The target is gamma-glutamylcyclotransferase from Bacteroidota.

Target sequence: MELACRNLFVYGSLRSGFNNPAYAYISKYFTLVGHAFVKGKLYQLPQFPAGVPCDDNHLISGELYTIKVPAECSWAFAQLDDYEGVQAEEGEVPLYKRVLTTVQIEGKEEQAWIYWYNGSVENGVFIEGGDLLAYLTQNGQL

Starting nanobody, numbered sequentially along its chain: QVQLQESGGGLVQAGGSLRLSCAASGSDFSKALMGWYRQAPGKQREFVAISFADVIDYAGSVKGRFTISRDNAKNTVYLQMNSLEPEDTAVYYCNVQYRGIQYWGQGTQVTVSA

The predicted pose of the binder on its target:
């Protein structure tokens, strides 16, 4: 099945700037379009960050990417889906959901896929400003 | 509870080979990012190799000599180290990343004598 959209919004450790060798995957399949924002709230859970959608004016800061080779689009996203655990075992709820959303980039709106966390953020620390890289840098955790 | 157990380290003469293994337990990591890092005495931990989906990458200093591979049925990642040099002496750490969580092994010592 061809995907409806070739754009990916990344707000976690797979975005640029984390010195994460896993960025090699993003670099293989995607081209950075630019810094972007989505409506949502970002939380630091005990073991990982979690972005969730919101109805208010909170924003998550991240990066917009587009696929390099259109024919590879479905394959590239299928591998990310596997990594993010989008496919749940029978009787289980997926940990993340891949959802099409509107991103704001340089005063324009674009559609992009995002991986929203599908669990509770009750035990999370709200990240004011919605920027994981800034948060970890300020806390000496990068 | 996730645990990572490295094995296969030891003492080897320069030019020799070793194969490191890292067995993961407590979760299915077949879709995870798996990799190897190392830390030599007095130095920062450095990247060695990564296997993530269909991407494999290496630090420049080991490219052509080291090969990462994995056996998802055994939940295990390997590092084949050939043409070892004294500069490869370090504690080697397994790293697994899945759904934003990083897991580290306790490390295995590799010592390469001249």
């Amino acid at each position: 099945m061809e995907l409806a959209c070739r754009n990916l919004f990344v707000y976690g450790s797979l975005r640029s700037g984390f010195n994460n060798p896993a960025y090699a995957y993003i670099s293989k399949y995607f081209t950075l379009v630019g810094h972007a924002f989505v409506k949502g709230k970002l939380y630091q859970l005990p073991q990982f960050p979690a972005g969730v959608p919101c109805d208010d004016n909170h924003l998550i800061s991240g990066e917009l990417y587009t696929i390099k080779v259109p024919a590879e689009c479905s394959w590239a996203f299928a591998q990310l889906d596997d990594y993010e655990g989008v496919q749940a075992e029978e009787g289980e709820v997926p940990l993340y959901k891949r959802v099409l959303t509107t991103v704001q980039i340089e005063g324009k709106e674009e559609q992009a896929w995002i991986y929203w966390y599908n669990g509770s953020v009750e035990n999370g620390v709200f990240i004011e400003g919605g920027d994981l890289l800034a948060y970890l840098t300020q806390n000496g955790q990068l | 509870q996730v645990q990572l157990q490295e094995s296969g380290g030891g003492l080897v003469q320069a030019g020799g080979s070793l194969r490191l293994s890292c067995a993961a337990s407590g979760s299915d990591f077949s879709k995870a990012l798996m990799g190897w890092y190392r830390q030599a005495p007095g130095k920062q931990r450095e990247f060695v190799a990564i296997s993530f989906a269909d991407v494999i990458d290496y630090a420049g200093s080991v490219k052509g000599r080291f090969t990462i591979s994995r056996d998802n049925a055994k939940n295990t990642v390997y590092l084949q180290m050939n043409s070892l040099e004294p500069e490869d002496t370090a504690v080697y750490y397994c790293n697994v990343q899945y759904r934003g969580i990083q897991y580290w092994g306790q490390g295995t010592q590799v010592t390469v004598s001249a």

None of these binders has been made or tested; all structures and binding effects are computed predictions.

## Candidate 1

Problem: The binder's Ile101, in CDR3, rests against target Phe48. Does changing isoleucine 101 to arginine hold the target more firmly?

Solution: No, about as firmly in the prediction, so the starting design remains the incumbent. Arginine only grazes target Gln47, Phe48 and Leu95, while new contacts from binder Arg99 may compensate.

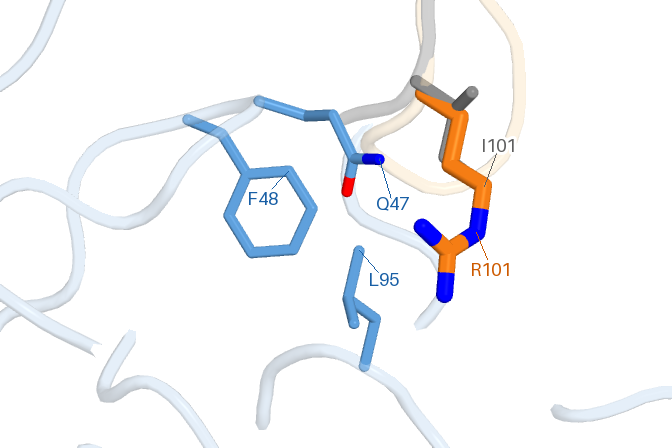
Isoleucine 101 to arginine, with the old side chain overlaid in gray, the new in orange, and target Gln47, Phe48 and Leu95 in blue. Here and below, any dashes link polar atoms that lie close in one sampled model; some don't hold up in repeat predictions, and the text doesn't count them.

## Candidate 2

Problem: In CDR3, Arg99 lies against target Glu84, Gly85 and Leu95. Is arginine 99 to isoleucine expected to keep, gain or lose binding?

Solution: It is expected to keep it, and the incumbent stays. Isoleucine still meets Glu84 and Leu95, suggesting that the positive charge is dispensable.

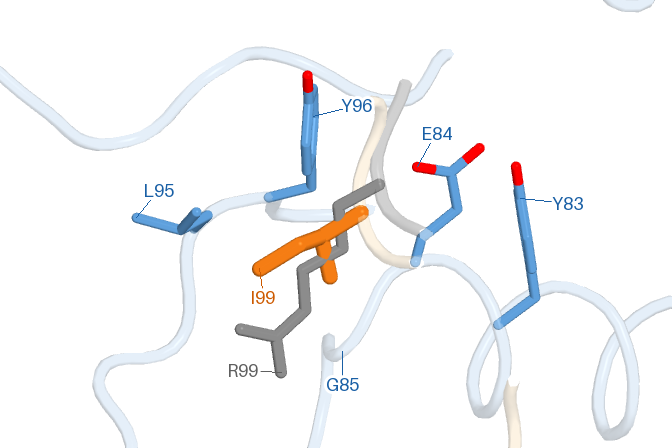
Arginine 99 to isoleucine beside target Glu84, Gly85 and Leu95.

## Candidate 3

Problem: Gln97 in CDR3 just brushes target Tyr83. Does glutamine 97 to leucine favour or disfavour binding?

Solution: It disfavours predicted binding and is dropped. Leucine sits against Tyr83, but losses elsewhere, including the salt bridge from binder Lys31 to target Asp82, may outweigh that contact.

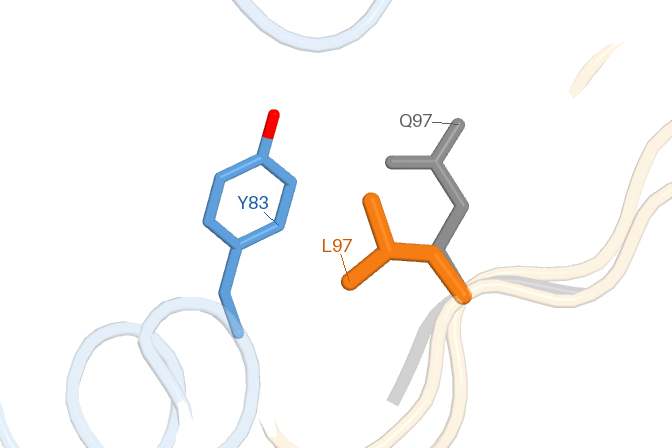
Glutamine 97 to leucine, overlaid beside target Tyr83.

## Candidate 4

Problem: Ile50 in CDR2 covers target Pro21 and Ala22. Does binding go down with isoleucine 50 to threonine?

Solution: Yes, predicted binding falls, so isoleucine stays. Threonine reaches only Pro21; being smaller and polar, it probably suits this nonpolar patch less well.

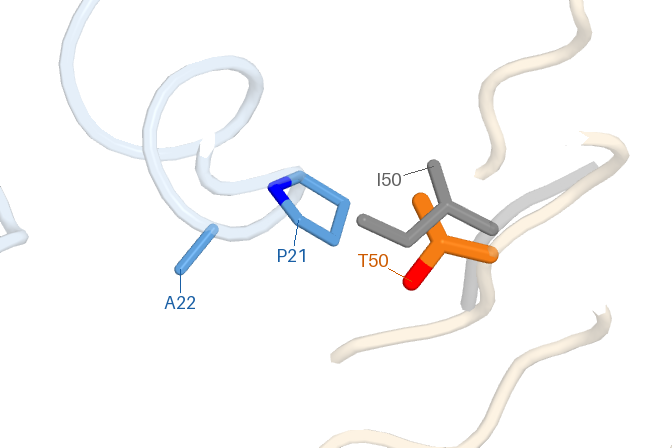
Isoleucine 50 to threonine beside target Pro21 and Ala22.

## Candidate 5

Problem: Asp57 in CDR2 skims target Ala24. Where does aspartate 57 to valine land relative to the incumbent?

Solution: Above it in predicted binding, and Val57 is carried forward. Valine only brushes target Pro21 and Ala24, so contacts explain little. Removing a charge beside a nonpolar surface may help.

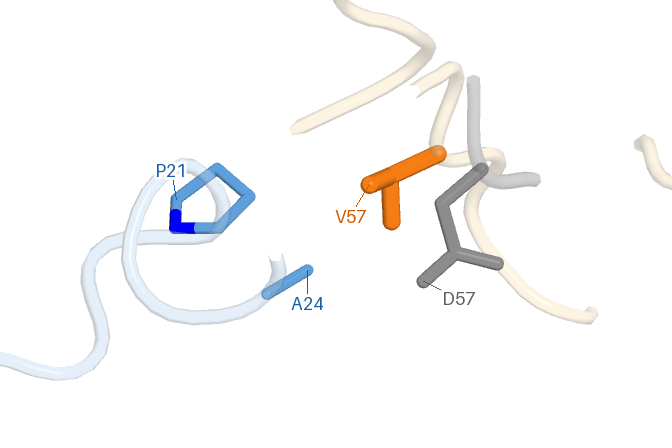
Aspartate 57 to valine near target Pro21 and Ala24.

## Candidate 6

Problem: Binder Arg99 meets target Glu84, Gly85 and Leu95 and shares a backbone hydrogen bond with Tyr83. Does arginine 99 to tyrosine grip the target more firmly?

Solution: No, less firmly in the model, so arginine stays. Tyrosine preserves all these contacts except Glu84, whose loss may matter in this version of the loop.

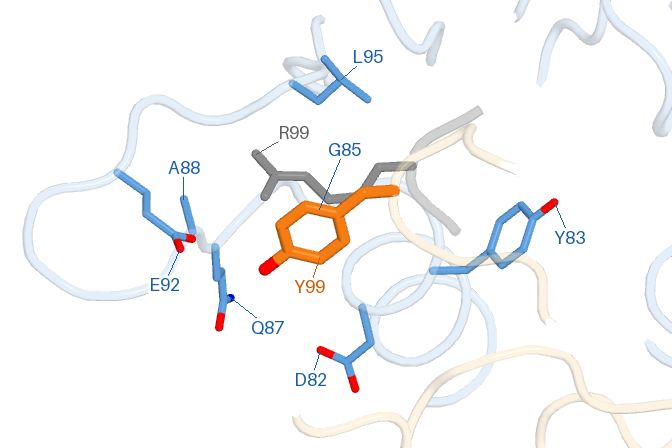
Arginine 99 to tyrosine near target Tyr83, Gly85 and Leu95.

## Candidate 7

Problem: Phe52 in CDR2 nestles among target Ala22, Tyr25 and Tyr83. Should phenylalanine 52 to tryptophan keep, gain or lose binding?

Solution: It is predicted to keep it, leaving the incumbent unchanged. The larger ring also reaches target Leu80, but binder Ala53 and Asp54 lose contacts, perhaps cancelling the benefit.

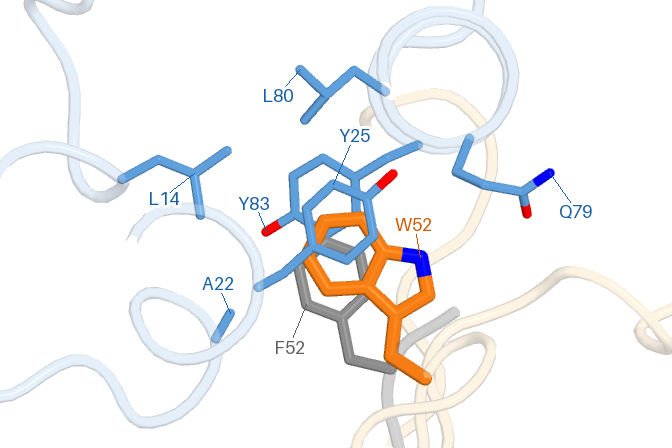
Phenylalanine 52 to tryptophan among target Ala22, Tyr25, Leu80 and Tyr83.

## Candidate 8

Problem: Lys31 in CDR1 pairs with target Asp82. Asp54 in CDR2 forms a salt bridge with target Lys28 and hydrogen bonds with Tyr29, Trp75 and Gln79. Binder Ile101 touches target Phe48. Do lysine 31 to phenylalanine, aspartate 54 to valine and isoleucine 101 to phenylalanine together favour binding?

Solution: They strongly disfavour predicted binding and are discarded. Phe31, Val54 and Phe101 touch target Asp82, Lys28 and Leu95 respectively. Losing both salt bridges and the hydrogen bonds is the likely cost, though no substitution is isolated.

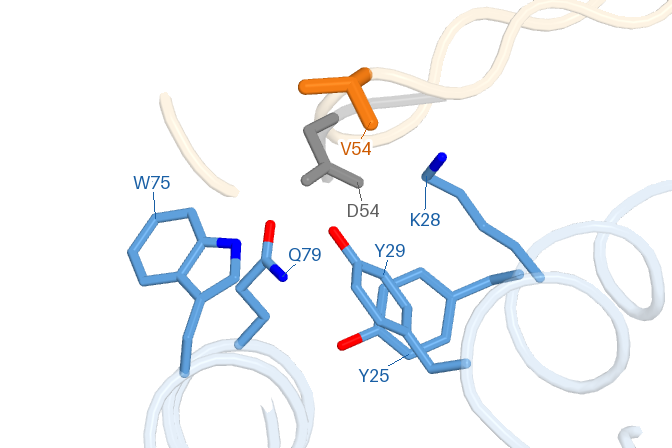
Aspartate 54 to valine near target Lys28, Tyr29 and Trp75.

## Candidate 9

Problem: Binder Asp54 links target Lys28, Tyr29, Trp75 and Gln79. Does binding fall with aspartate 54 to tryptophan alone?

Solution: Yes, predicted binding falls sharply, and aspartate stays. The complex cannot be modelled reliably, so the new contacts are unknown. A bulky, neutral ring plausibly fits this polar site poorly.

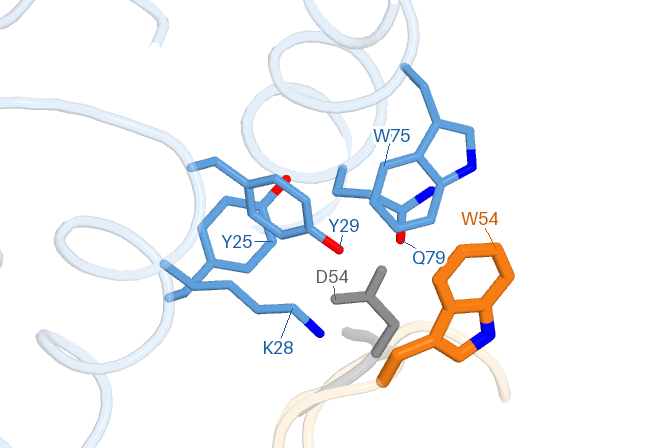
Aspartate 54 to tryptophan with target Lys28, Tyr29 and Trp75.

## Candidate 10

Problem: Binder Gln97 hardly reaches target Tyr83. Where does glutamine 97 to histidine stand against the incumbent?

Solution: Above it in the prediction, and His97 is kept. Histidine lies against Tyr83 and hydrogen-bonds to its backbone. Leucine also made contact but cannot offer that side-chain bond, which may explain the difference, although other contacts shift too.

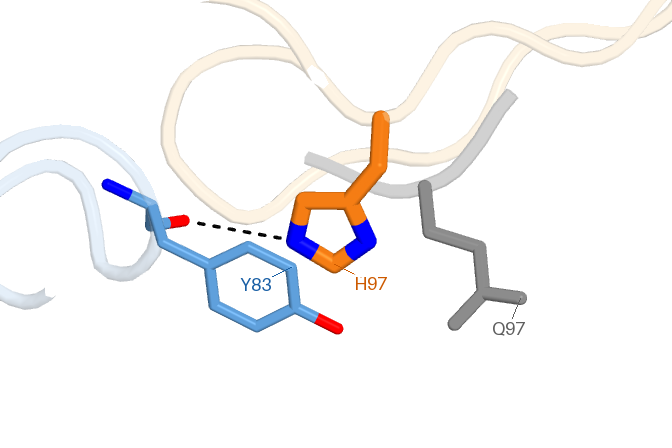
Glutamine 97 to histidine beside target Tyr83.

## Candidate 11

Problem: Leu33 in CDR1 touches target Ala22 and Tyr83. Does leucine 33 to tyrosine leave the target more firmly bound?

Solution: No, less firmly by prediction, so leucine stays. Tyrosine has the same two partners, and the contacts offer no clear explanation.

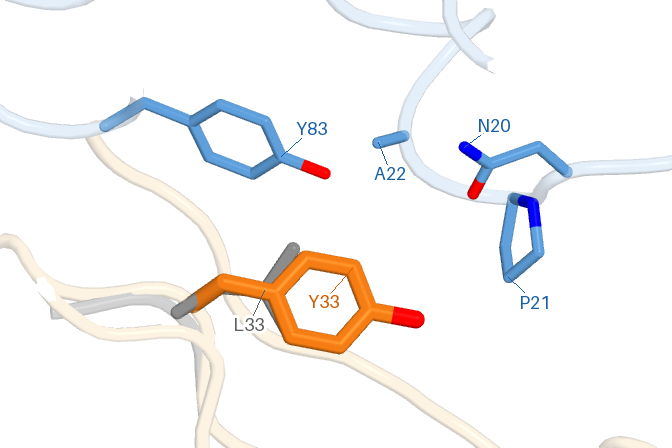
Leucine 33 to tyrosine near target Ala22 and Tyr83.

## Candidate 12

Problem: In CDR3, Tyr98 now grazes target Glu89, Arg99 touches target Gly85 and bonds to the Gln87 backbone, and Ile101 skims target Gln47, Phe48 and Leu95. Should tyrosine 98 to histidine, arginine 99 to tyrosine and isoleucine 101 to arginine together keep, gain or lose binding?

Solution: They are expected to gain binding, and all three join the incumbent. Tyr99 spreads across target Asp82, Gln87, Ala88 and Glu89, with a backbone hydrogen bond to Asp82. Arg101 meets target Leu95, while His98 makes little contact. Separately, Tyr99 hurt and Arg101 was neutral in earlier designs, so the benefit probably depends on the surrounding loop.

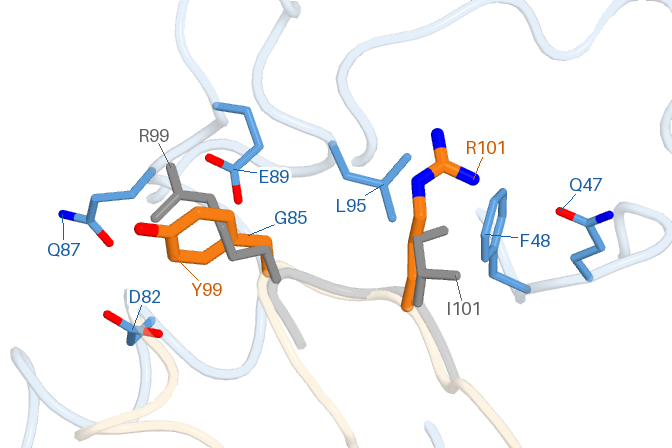
Arginine 99 to tyrosine and isoleucine 101 to arginine near target Asp82, Gln87, Glu89 and Leu95.

## Candidate 13

Problem: Binder Lys31 now touches target Asp82 without a salt bridge. Does lysine 31 to arginine favour or disfavour binding?

Solution: It does neither in the model, so lysine stays. Arginine restores the bridge and reaches target Gln79, suggesting that this charge pair adds little here.

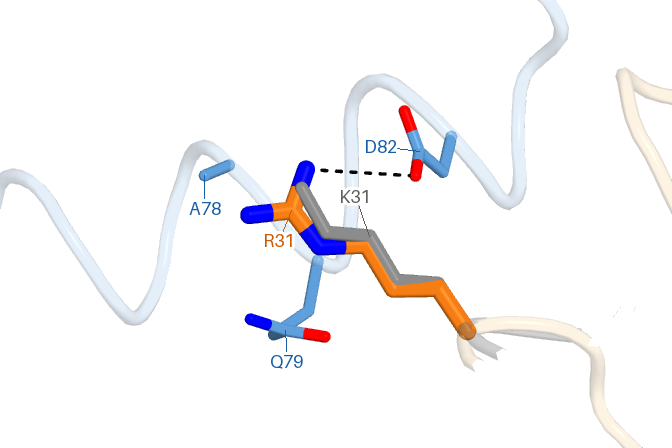
Lysine 31 to arginine beside target Gln79 and Asp82.

## Candidate 14

Problem: Binder Asp54 bonds to target Lys28 and Tyr29, while binder Tyr99 and Gly100 make backbone hydrogen bonds with target Asp82 and Tyr83. Does binding drop with aspartate 54 to asparagine, tyrosine 99 to phenylalanine and glycine 100 to methionine?

Solution: Yes, predicted binding drops steeply, and the incumbent stays. Met100 adds contacts with target Glu84 and Tyr96, but Phe99 loses its backbone bond, and Asn54 lacks the salt bridge and the Tyr29 bond. The missing charge is a plausible cause, though not isolated.

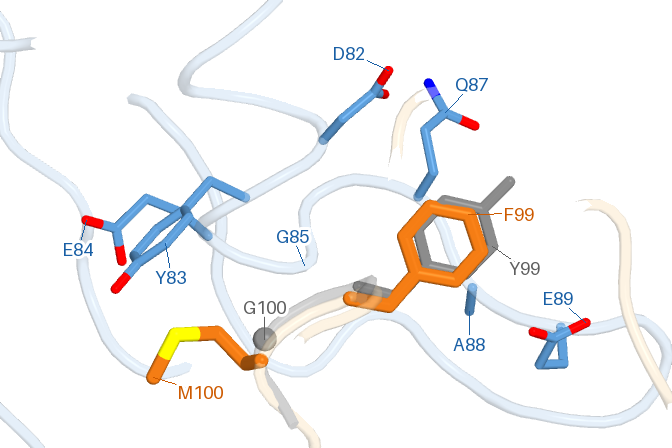
Tyrosine 99 to phenylalanine and glycine 100 to methionine near target Asp82, Tyr83 and Glu84.

## Candidate 15

Problem: Binder Tyr99 covers target Asp82, Gln87, Ala88 and Glu89. Where does tyrosine 99 to phenylalanine alone land?

Solution: On par in predicted binding, so tyrosine stays. Phenylalanine keeps the same contacts, including the backbone bond. The hydroxyl seems unnecessary, which points to Asn54, Met100 or the combination for the previous loss.

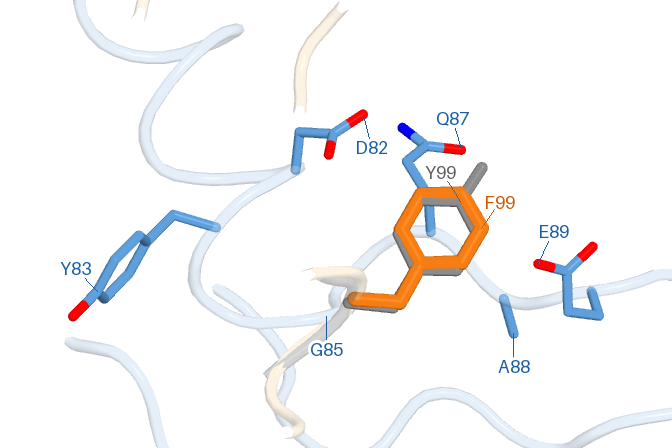
Tyrosine 99 to phenylalanine beside target Asp82, Gln87, Ala88 and Glu89.

## Candidate 16

Problem: Ser27 in CDR1 hydrogen-bonds to target Glu89, binder Asp54 holds target Lys28 and Tyr29, and binder Tyr99 covers target Asp82 and Gln87 through Glu89. Do serine 27 to lysine, aspartate 54 to tyrosine and tyrosine 99 to leucine give a firmer hold?

Solution: No, the predicted hold is weaker, and they are discarded. Lys27 gains salt bridges to target Glu89 and Glu92, but Tyr54 trades its polar bonds for contact with target Trp75, and Leu99 loses target Gln87 and Ala88. Either loss could contribute.

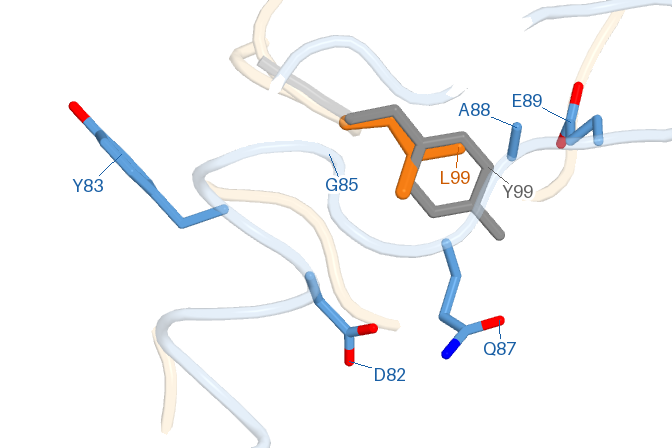
Tyrosine 99 to leucine near target Asp82, Gly85 and Glu89.

## What the target wants

The best design is candidate 12, predicted to bind far better than the start, with a confidently modelled interface. It carries Val57, His97, His98, Tyr99 and Arg101.

Final sequence: QVQLQESGGGLVQAGGSLRLSCAASGSDFSKALMGWYRQAPGKQREFVAISFADVIVYAGSVKGRFTISRDNAKNTVYLQMNSLEPEDTAVYYCNVHHYGRQYWGQGTQVTVSA

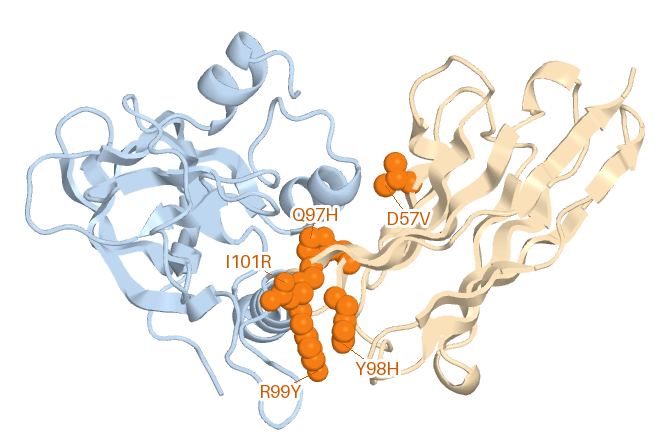
The final complex, with the target pale blue, the binder pale orange and the changed side chains as orange spheres.

The predictions favour aspartate at binder position 54, facing target Lys28 and Tyr29; every candidate replacing it fares worse. Around target Pro21 through Tyr25, they favour the binder's nonpolar Leu33, Ile50 and Val57, plus an aromatic ring at 52.

In CDR3, they favour His97, which both touches and hydrogen-bonds to target Tyr83. Alongside His97, His98 and Arg101, either tyrosine or phenylalanine serves at 99, and the loop's backbone bonds to target Asp82 and Tyr83.

They argue against threonine at binder position 50, tyrosine at 33, leucine at 97 and, above all, giving up Asp54, even when new contacts appear elsewhere.